Nanobody variants against a MarR family regulator from Aestuariivirga

The starting design is a 124-residue nanobody that sits across several helices and a neighboring strand of its target, a MarR family winged helix-turn-helix transcriptional regulator from Aestuariivirga. All structures and outcomes here are computed predictions, not lab measurements.

Target: MDKNQLIFRINRVVRAIEATSGLDELDISARAILSFIGEAETEQRTLNVSDVVKGPGFGTAPTVYSRLAELEKAGWIKCTPDPRDGRAKQVLLTALARRTYAKMSSEAQKLVAAQRA

Starting design: EVQLLESGGGEVQPGGSLRLSCAASGFAVSTAVMSWYRQAPGKQREWVSTITIKGHTLYAESVKGRFTISRDNAKNTLYLQMSSLRAEDTAVYYCATERVVRGGIFAGGWSEYWGQGTLVTVKP

Modelled complex:
């Protein structure tokens, strides 16, 4: 498998999982915010709501709040009080979100492994 | 008070079918992500299937094509239809949910709820 073809095959698999899970029904900026939260978790950082509002290219604060509410209502994120500062709210992936991204990673790993064979 | 009560477990021959039910109270199943998990003796609990709030269904690879998750919002009940059962499907099956406790992004906390489980035994 050509290296250039690999990225497109990965993208196709990711899109299929987004469709199966219902991620593709979210506004594109809500999906970007969800990914941003997941990236922070891979860096062992927990974001609060303010961190997301200040995030790159997500729009105005009211827009970001609306997207966070959409994500929470659909079950993709959960908000919990920060144990060190009860006035702040932490934003975390739910089990649904973690499994969905883990499935994407597993399928991408299979494609990478098939390239080496 | 949130409660989840599983039923429908039992003994079955290989290739047989069972339908598990999970009666929910204290919340509407349509407002939560609902899941089935299972735990075989001496093994870690493993995820089986999930139905999202909007009705999308997700399955572990080991059960895909054999198990079907569904819900009946009027009866407030989650189901797992199991077909083509194998000995490796023997386990205690648990109904579970993630639930945000009231309100939007500024509400406090979230809660995870589990049923007590129902045993499924597939004879060798």
């Amino acid at each position: 498998m050509d290296k250039n073809q690999l990225i497109f095959r990965i993208n196709r698999v990711v899109r299929a999982i987004e469709a199966t899970s219902g991620l593709d029904e979210l506004d594109i900026s809500a999906r970007a915010i969800l990914s941003f939260i997941g990236e922070a978790e891979t860096e062992q950082r927990t974001l609060n709501v303010s961190d997301v509002v200040k995030g790159p290219g997500f729009g105005t604060a009211p827009t970001v709040y609306s997207r966070l509410a959409e994500l929470e209502k659909a079950g993709w994120i959960k908000c919990t009080p920060d144990p060190r500062d009860g006035r702040a709210k932490q934003v975390l992936l739910t089990a649904l979100a973690r499994r969905t991204y883990a499935k994407m990673s597993s399928e991408a790993q299979k494609l990478v492994a098939a390239q080496r064979a | 008070e949130v409660q989840l009560l599983e039923s429908g477990g039992g003994e079955v021959q290989p290739g047989g079918s069972l339908r598990l039910s999970c009666a929910a109270s204290g919340f509407a199943v349509s407002t939560a992500v609902m899941s089935w998990y299972r735990q075989a003796p001496g093994k870690q609990r493993e995820w089986v299937s999930t139905i999202t709030i909007k009705g999308h269904t997700l399955y572990a690879e080991s059960v895909k094509g054999r198990f079907t998750i569904s819900r009946d919002n009027a009866k407030n009940t989650l189901y797992l239809q199991m077909s083509s059962l194998r000995a490796e499907d023997t386990a205690v099956y648990y109904c579970a949910t993630e639930r945000v406790v009231r309100g939007g992004i500024f509400a406090g906390g979230w809660s995870e709820y589990w049923g007590q489980g129902t045993l499924v035994t597939v004879k060798p």

Numbering is sequential along each chain and follows no antibody scheme. In CDR2, His56 and Leu58 cover the target's Thr20 and Ser21, His56 hydrogen bonds to its Glu25, and Ile53 meets its Ala74. Binder Val33 and Thr52 rest on target Leu96. From the framework, Tyr37 and Trp47 engage target Arg99, and Glu61 pairs with target Lys103. CDR3 lies over the target helix running from Tyr65 to Glu72 and the strand carrying Lys78 and Cys79. Each trial mutates the incumbent, meaning the best binder so far, and is compared with it.

1. Thr57Ser changes a CDR2 residue that only grazes target Thr20. Against the incumbent, predicted binding is about equivalent. Serine makes the same marginal contact, so the missing methyl group probably contributes little, although binder Glu98 stops packing against target Ala95. The starting design stays.

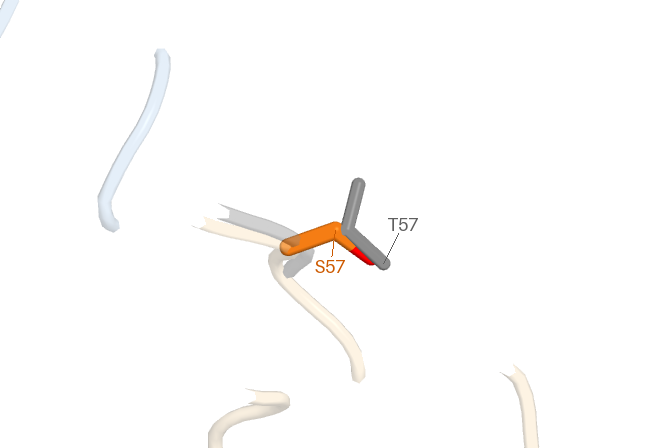
Thr57Ser, with the old side chain gray and the new one orange; target residues, blue in close-ups, are too distant to appear here. Each close-up shows one of several predicted models, with close polar atoms joined by dashes; the text goes by what most predictions agree on, which may be fewer bonds.

2. Phe106Leu replaces a CDR3 ring that rests on target Val49 and Tyr65. Per the predictions, it appears to boost binding, and the variant becomes the incumbent. Leucine gives up Val49, keeps Tyr65 and adds target Leu68, Glu72 and Cys79, with a backbone hydrogen bond to Glu72. Elsewhere, binder Glu61 no longer sits near the like-charged target Glu107, and binder Glu98 loses its hold on target Ala95. The smaller side chain likely settles better between helix and strand.

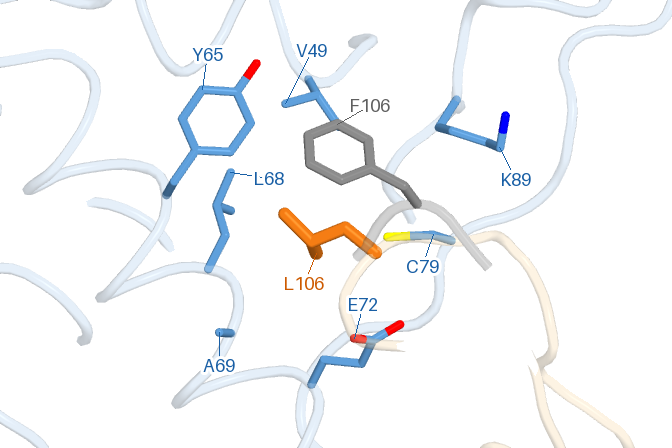
Phe106Leu among target Val49, Tyr65, Leu68, Glu72 and Cys79.

3. Trp110Val shrinks a CDR3 residue lying against target Lys78. Predicted affinity goes down, so tryptophan stays. Valine still touches Lys78, and binder Glu98 even gains a salt bridge to that lysine, so the contacts alone don't explain the drop. Possibly a broad indole covers this surface in a way that valine cannot.

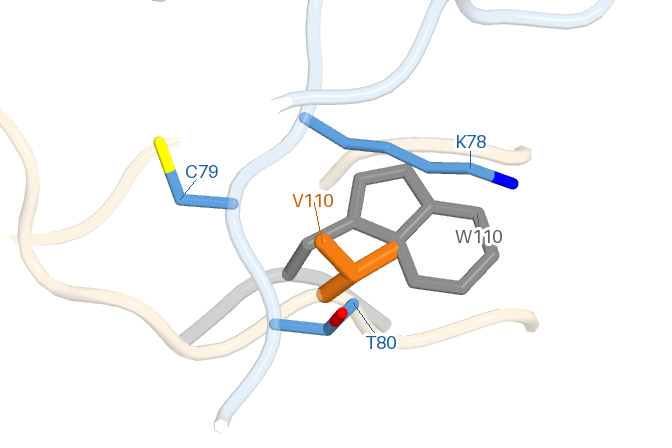
Trp110Val beside target Lys78, Cys79 and Thr80.

4. Ile53Val trims one carbon from the CDR2 residue that meets target Ala74. Following this mutation, the nanobody is predicted to bind more strongly, and Val53 is carried forward. The Ala74 contact persists and no new one accounts for the gain. A shorter branched side chain may simply fit more comfortably at the end of this helix.

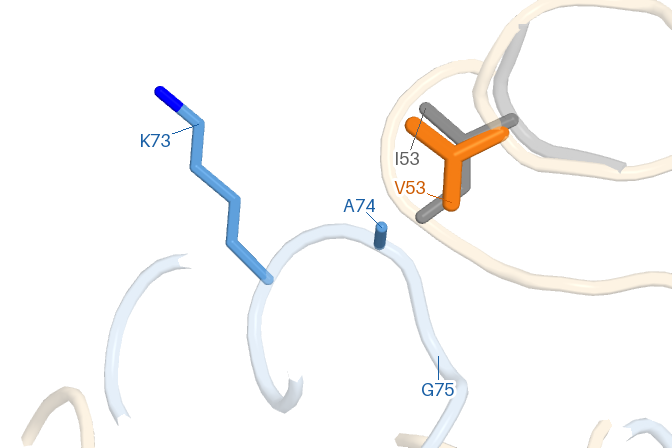
Ile53Val next to target Lys73, Ala74 and Gly75.

5. Leu58Lys puts a charge where CDR2 packs against target Thr20 and Ser21. This variant is expected to bind far less tightly than the incumbent, which stays. It cannot be placed reliably on the target, so there are no new contacts to read. My inference is that this patch prefers a nonpolar cover, and that burying an ammonium group there is costly.

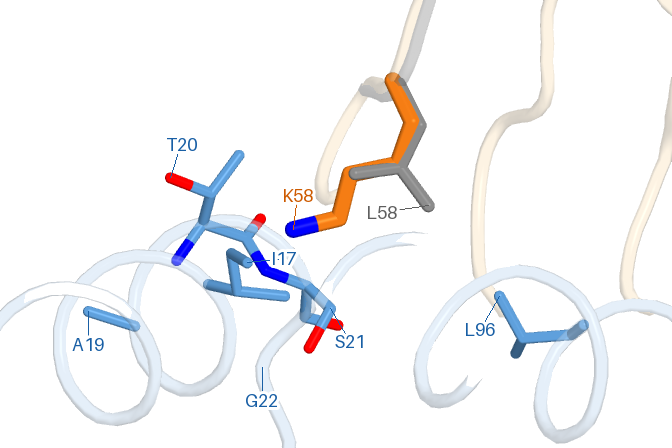
Leu58Lys laid onto the earlier design's pose, near target Thr20, Ser21 and Leu96.

6. Gly108Val adds a side chain where CDR3 skims target Cys79, Thr80, Pro81 and Lys89. Versus the incumbent, modelled binding is far weaker, and glycine stays. Valine only brushes Pro81 and Lys89. Meanwhile binder Ile105 leaves target Ala69, and binder Leu106 loses both target Leu68 and its backbone bond to Glu72. The loop probably needs glycine's small size or backbone freedom to seat those neighbors.

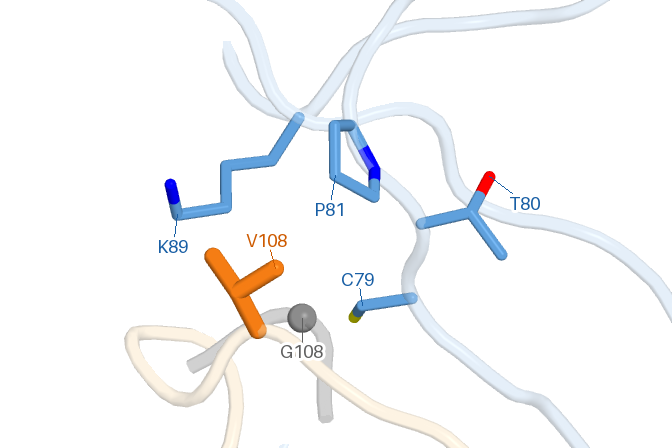
Gly108Val facing target Cys79, Thr80, Pro81 and Lys89.

7. Arg99Ile and Val100Pro change adjacent CDR3 residues, neither in steady contact with the target in the incumbent. In the computed comparison, the pair appears to improve binding, and both are carried forward. The new residues make no steady contact either, while binder Thr50 loses its hydrogen bond to the target's own Arg99 and binder Trp110 leaves target Thr94. The contacts don't explain the gain. An effect on loop shape is plausible, since proline restricts the backbone, but neither mutation can be credited alone.

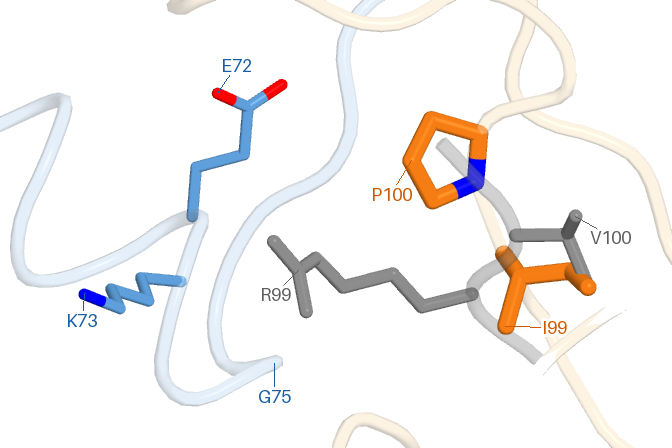
Arg99Ile and Val100Pro, with target Glu72, Lys73 and Gly75.

8. Ile105Ser makes a CDR3 residue that leans on target Ala69 small and polar. Predicted affinity is essentially flat, and the incumbent stands. Serine only grazes target Ala69 and Glu72, which suggests that the isoleucine's packing is peripheral. A visible hydrophobic contact is not necessarily an important one.

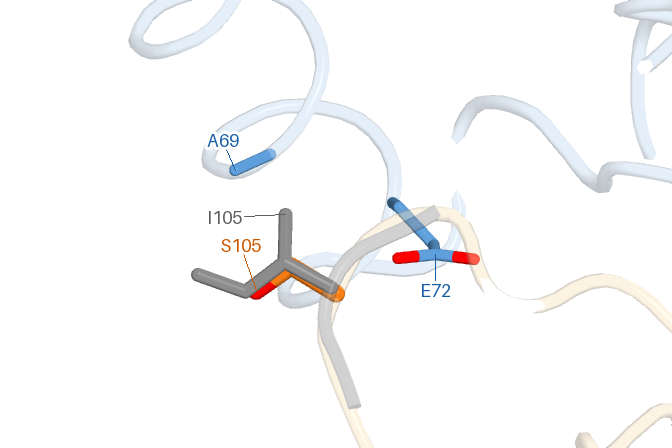
Ile105Ser near target Ala69 and Glu72.

9. Glu98Gln neutralizes a CDR3 residue that now forms a salt bridge with target Lys78, packs against Thr94 and hydrogen bonds to the Ala95 backbone. With this mutation, the nanobody is predicted to bind far more weakly, so Glu98 stays. No dependable bound arrangement emerges. Glutamine is nearly the same size, which points to the carboxylate as the important feature, since an amide cannot form the salt bridge.

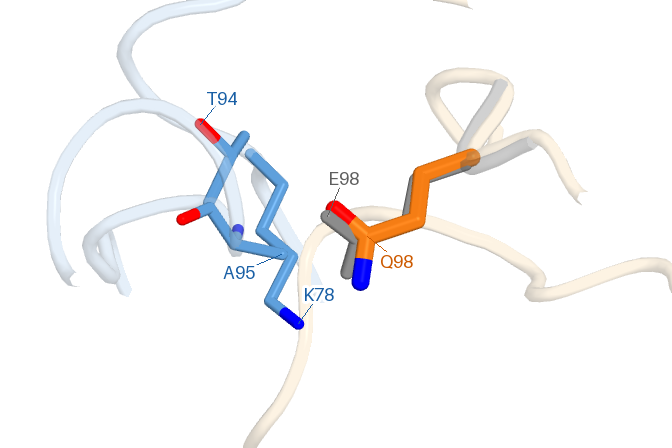
Glu98Gln laid onto the earlier design's pose, with target Lys78, Thr94 and Ala95.

10. Ala107Glu adds an acid at a CDR3 position that lightly touches target Glu72 and Lys89. By prediction, the variant should bind about as well as the incumbent, which is kept. Glutamate brushes Lys89 without forming a salt bridge, and binder Trp110 loses its backbone bond to target Cys79. The acid probably remains in solvent, where a nearby lysine offers little.

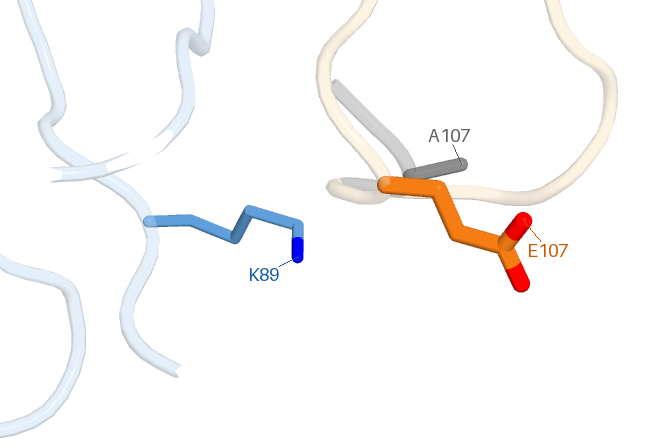
Ala107Glu alongside target Lys89.

11. Leu58Ser and Leu106Ile alter both the CDR2 contact with target Thr20 and Ser21 and the CDR3 contact with target Tyr65, Leu68, Glu72 and Cys79. Compared with the incumbent, predicted binding is far weaker, and neither is kept. Ser58 has no steady contact, and Ile106 merely skims target Lys89. Binder Glu61 loses target Lys103 and binder Glu98 loses target Thr94 and Ala95, although the bond from binder Thr50 to target Arg99 returns. Lost nonpolar bulk at 58, branching nearer the backbone at 106, or both could be responsible.

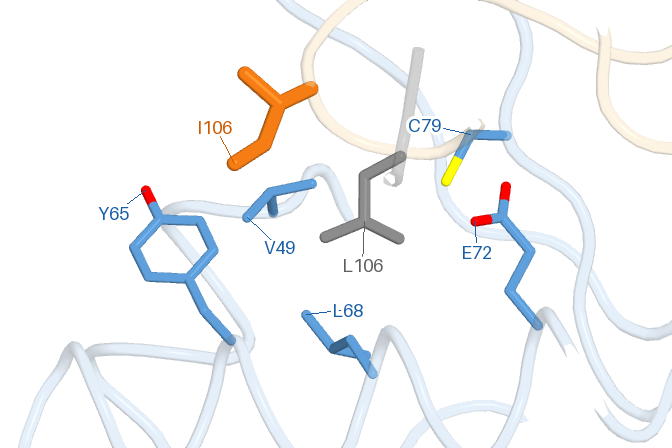
Leu106Ile with target Val49, Tyr65, Leu68, Glu72 and Cys79.

12. His56Lys and Leu58Ser change the CDR2 pair covering target Thr20 and Ser21, where histidine also touches Gly22 and hydrogen bonds to Glu25. As modelled, they appear to compromise binding severely, and the incumbent stays. Lysine keeps Ser21 and Gly22 but bonds to the backbone of target Ala19 instead of pairing with Glu25, and Ser58 again has no steady contact. The same Glu61 and Glu98 contacts disappear as in the previous trial, while Thr50 regains its bond and binder Ile105 picks up target Glu72. The shared Leu58Ser is a reasonable suspect, but it is not tested alone.

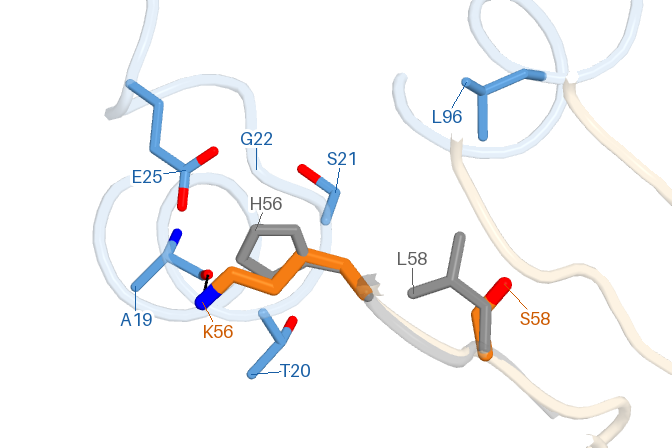
His56Lys and Leu58Ser over target Ala19, Thr20, Ser21, Gly22 and Glu25.

13. Val53Gln and Gly108Asp put polar groups where the binder rests on target Ala74 and skims Cys79 and Lys89. Predicted affinity goes down, and both are dropped. Yet Gln53 keeps Ala74 and bonds to the backbone of target Lys73, Asp108 forms a salt bridge with Lys89, and binder Leu106 and Ala107 gain backbone hydrogen bonds. Against that, binder Leu58 loses target Thr20, and binder Glu98 loses target Thr94 and Ala95. The new polar contacts may come at the price of shifting the binder off more valuable ones.

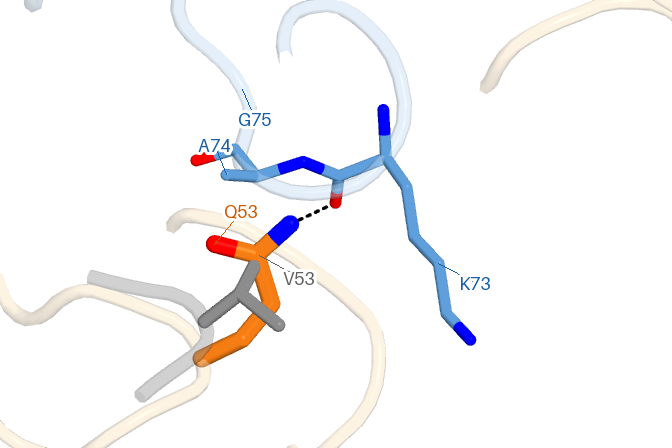
Val53Gln beside target Lys73, Ala74 and Gly75.

14. Trp110Glu replaces a residue that by now packs against target Glu72, Lys78 and Cys79, hydrogen bonds to Glu72 and pairs backbone to backbone with Cys79. After this mutation, the nanobody is expected to bind more weakly, so tryptophan stays. Glutamate retains only the Lys78 packing and sits close to the like-charged Glu72. Binder Glu98 again loses target Thr94 and Ala95, while Thr50 regains its bond. Repulsion may contribute, but since valine also falls short here, losing the large ring is the likelier common cause.

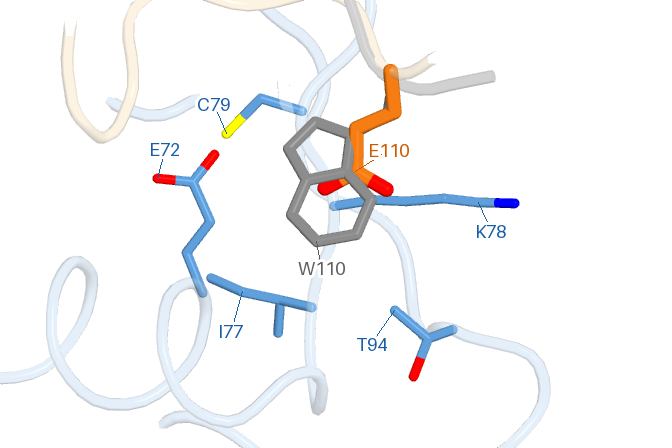
Trp110Glu among target Glu72, Ile77, Lys78, Cys79 and Thr94.

15. Gly104Arg and Gly108Leu enlarge two CDR3 glycines, the first grazing target Glu72 and the second Cys79 and Lys89. The variant is predicted to bind far less tightly than the incumbent and is not kept. Arg104 finds no steady partner, and Leu108 only brushes target Cys79 through Pro81 and Lys89. Binder Val53, Leu58 and Glu98 lose their packing on target Ala74, Thr20 and Thr94, respectively. This fits a preference for glycine at 108, though the arginine's share cannot be separated.

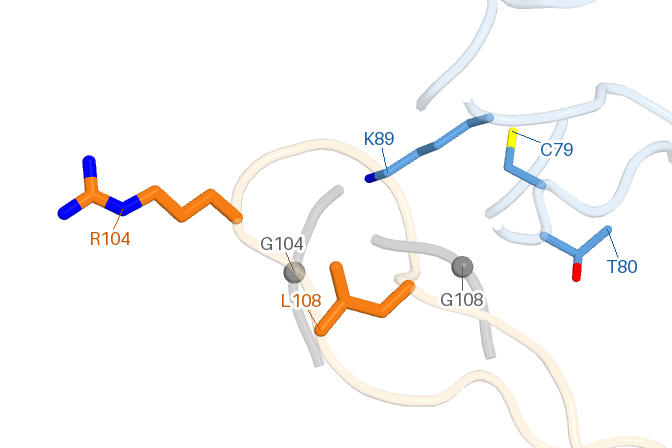
Gly108Leu and Gly104Arg, with target Cys79, Thr80 and Lys89.

The best design overall is the one from trial 7, carrying Ile53Val, Arg99Ile, Val100Pro and Phe106Leu. It ranks far above the start in predicted binding, and its interface is modelled with confidence.

Final design: EVQLLESGGGEVQPGGSLRLSCAASGFAVSTAVMSWYRQAPGKQREWVSTITVKGHTLYAESVKGRFTISRDNAKNTLYLQMSSLRAEDTAVYYCATEIPVRGGILAGGWSEYWGQGTLVTVKP

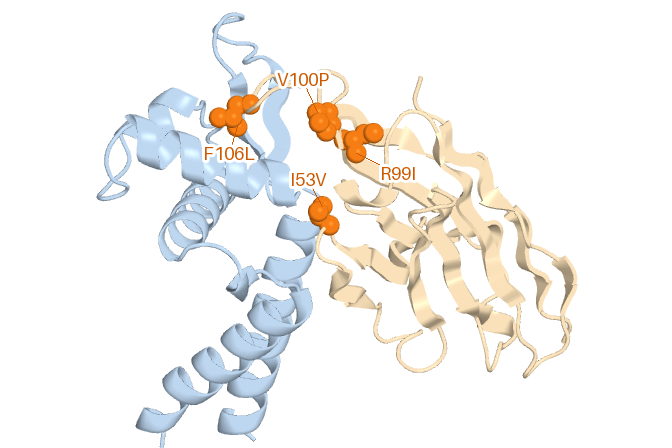
The final complex, with the target pale blue, the binder pale orange and side chains that differ from the start as orange spheres.

So what does this target want? In CDR3, the predictions favor a carboxylate at 98 facing target Lys78 and the Ala95 backbone, leucine at 106 between target Tyr65, Leu68, Glu72 and Cys79, and tryptophan at 110 bridging helix and strand. Glycine at 108 and the Ile99 and Pro100 pair are favored too, perhaps for loop shape, while 105 tolerates serine and 107 glutamate. In CDR2, they favor a compact valine at 53 against target Ala74 and a nonpolar leucine at 58 over target Thr20 and Ser21. Binder His56 looks worth keeping for its bond to target Glu25, though it is never changed alone, and the framework contacts with target Arg99 and Lys103 remain untested.

The predictions argue against neutralizing binder position 98, removing the ring at 110, putting lysine at 58 or adding bulk at 108. They also discourage new polar contacts that come at the expense of those made by Leu58 and Glu98.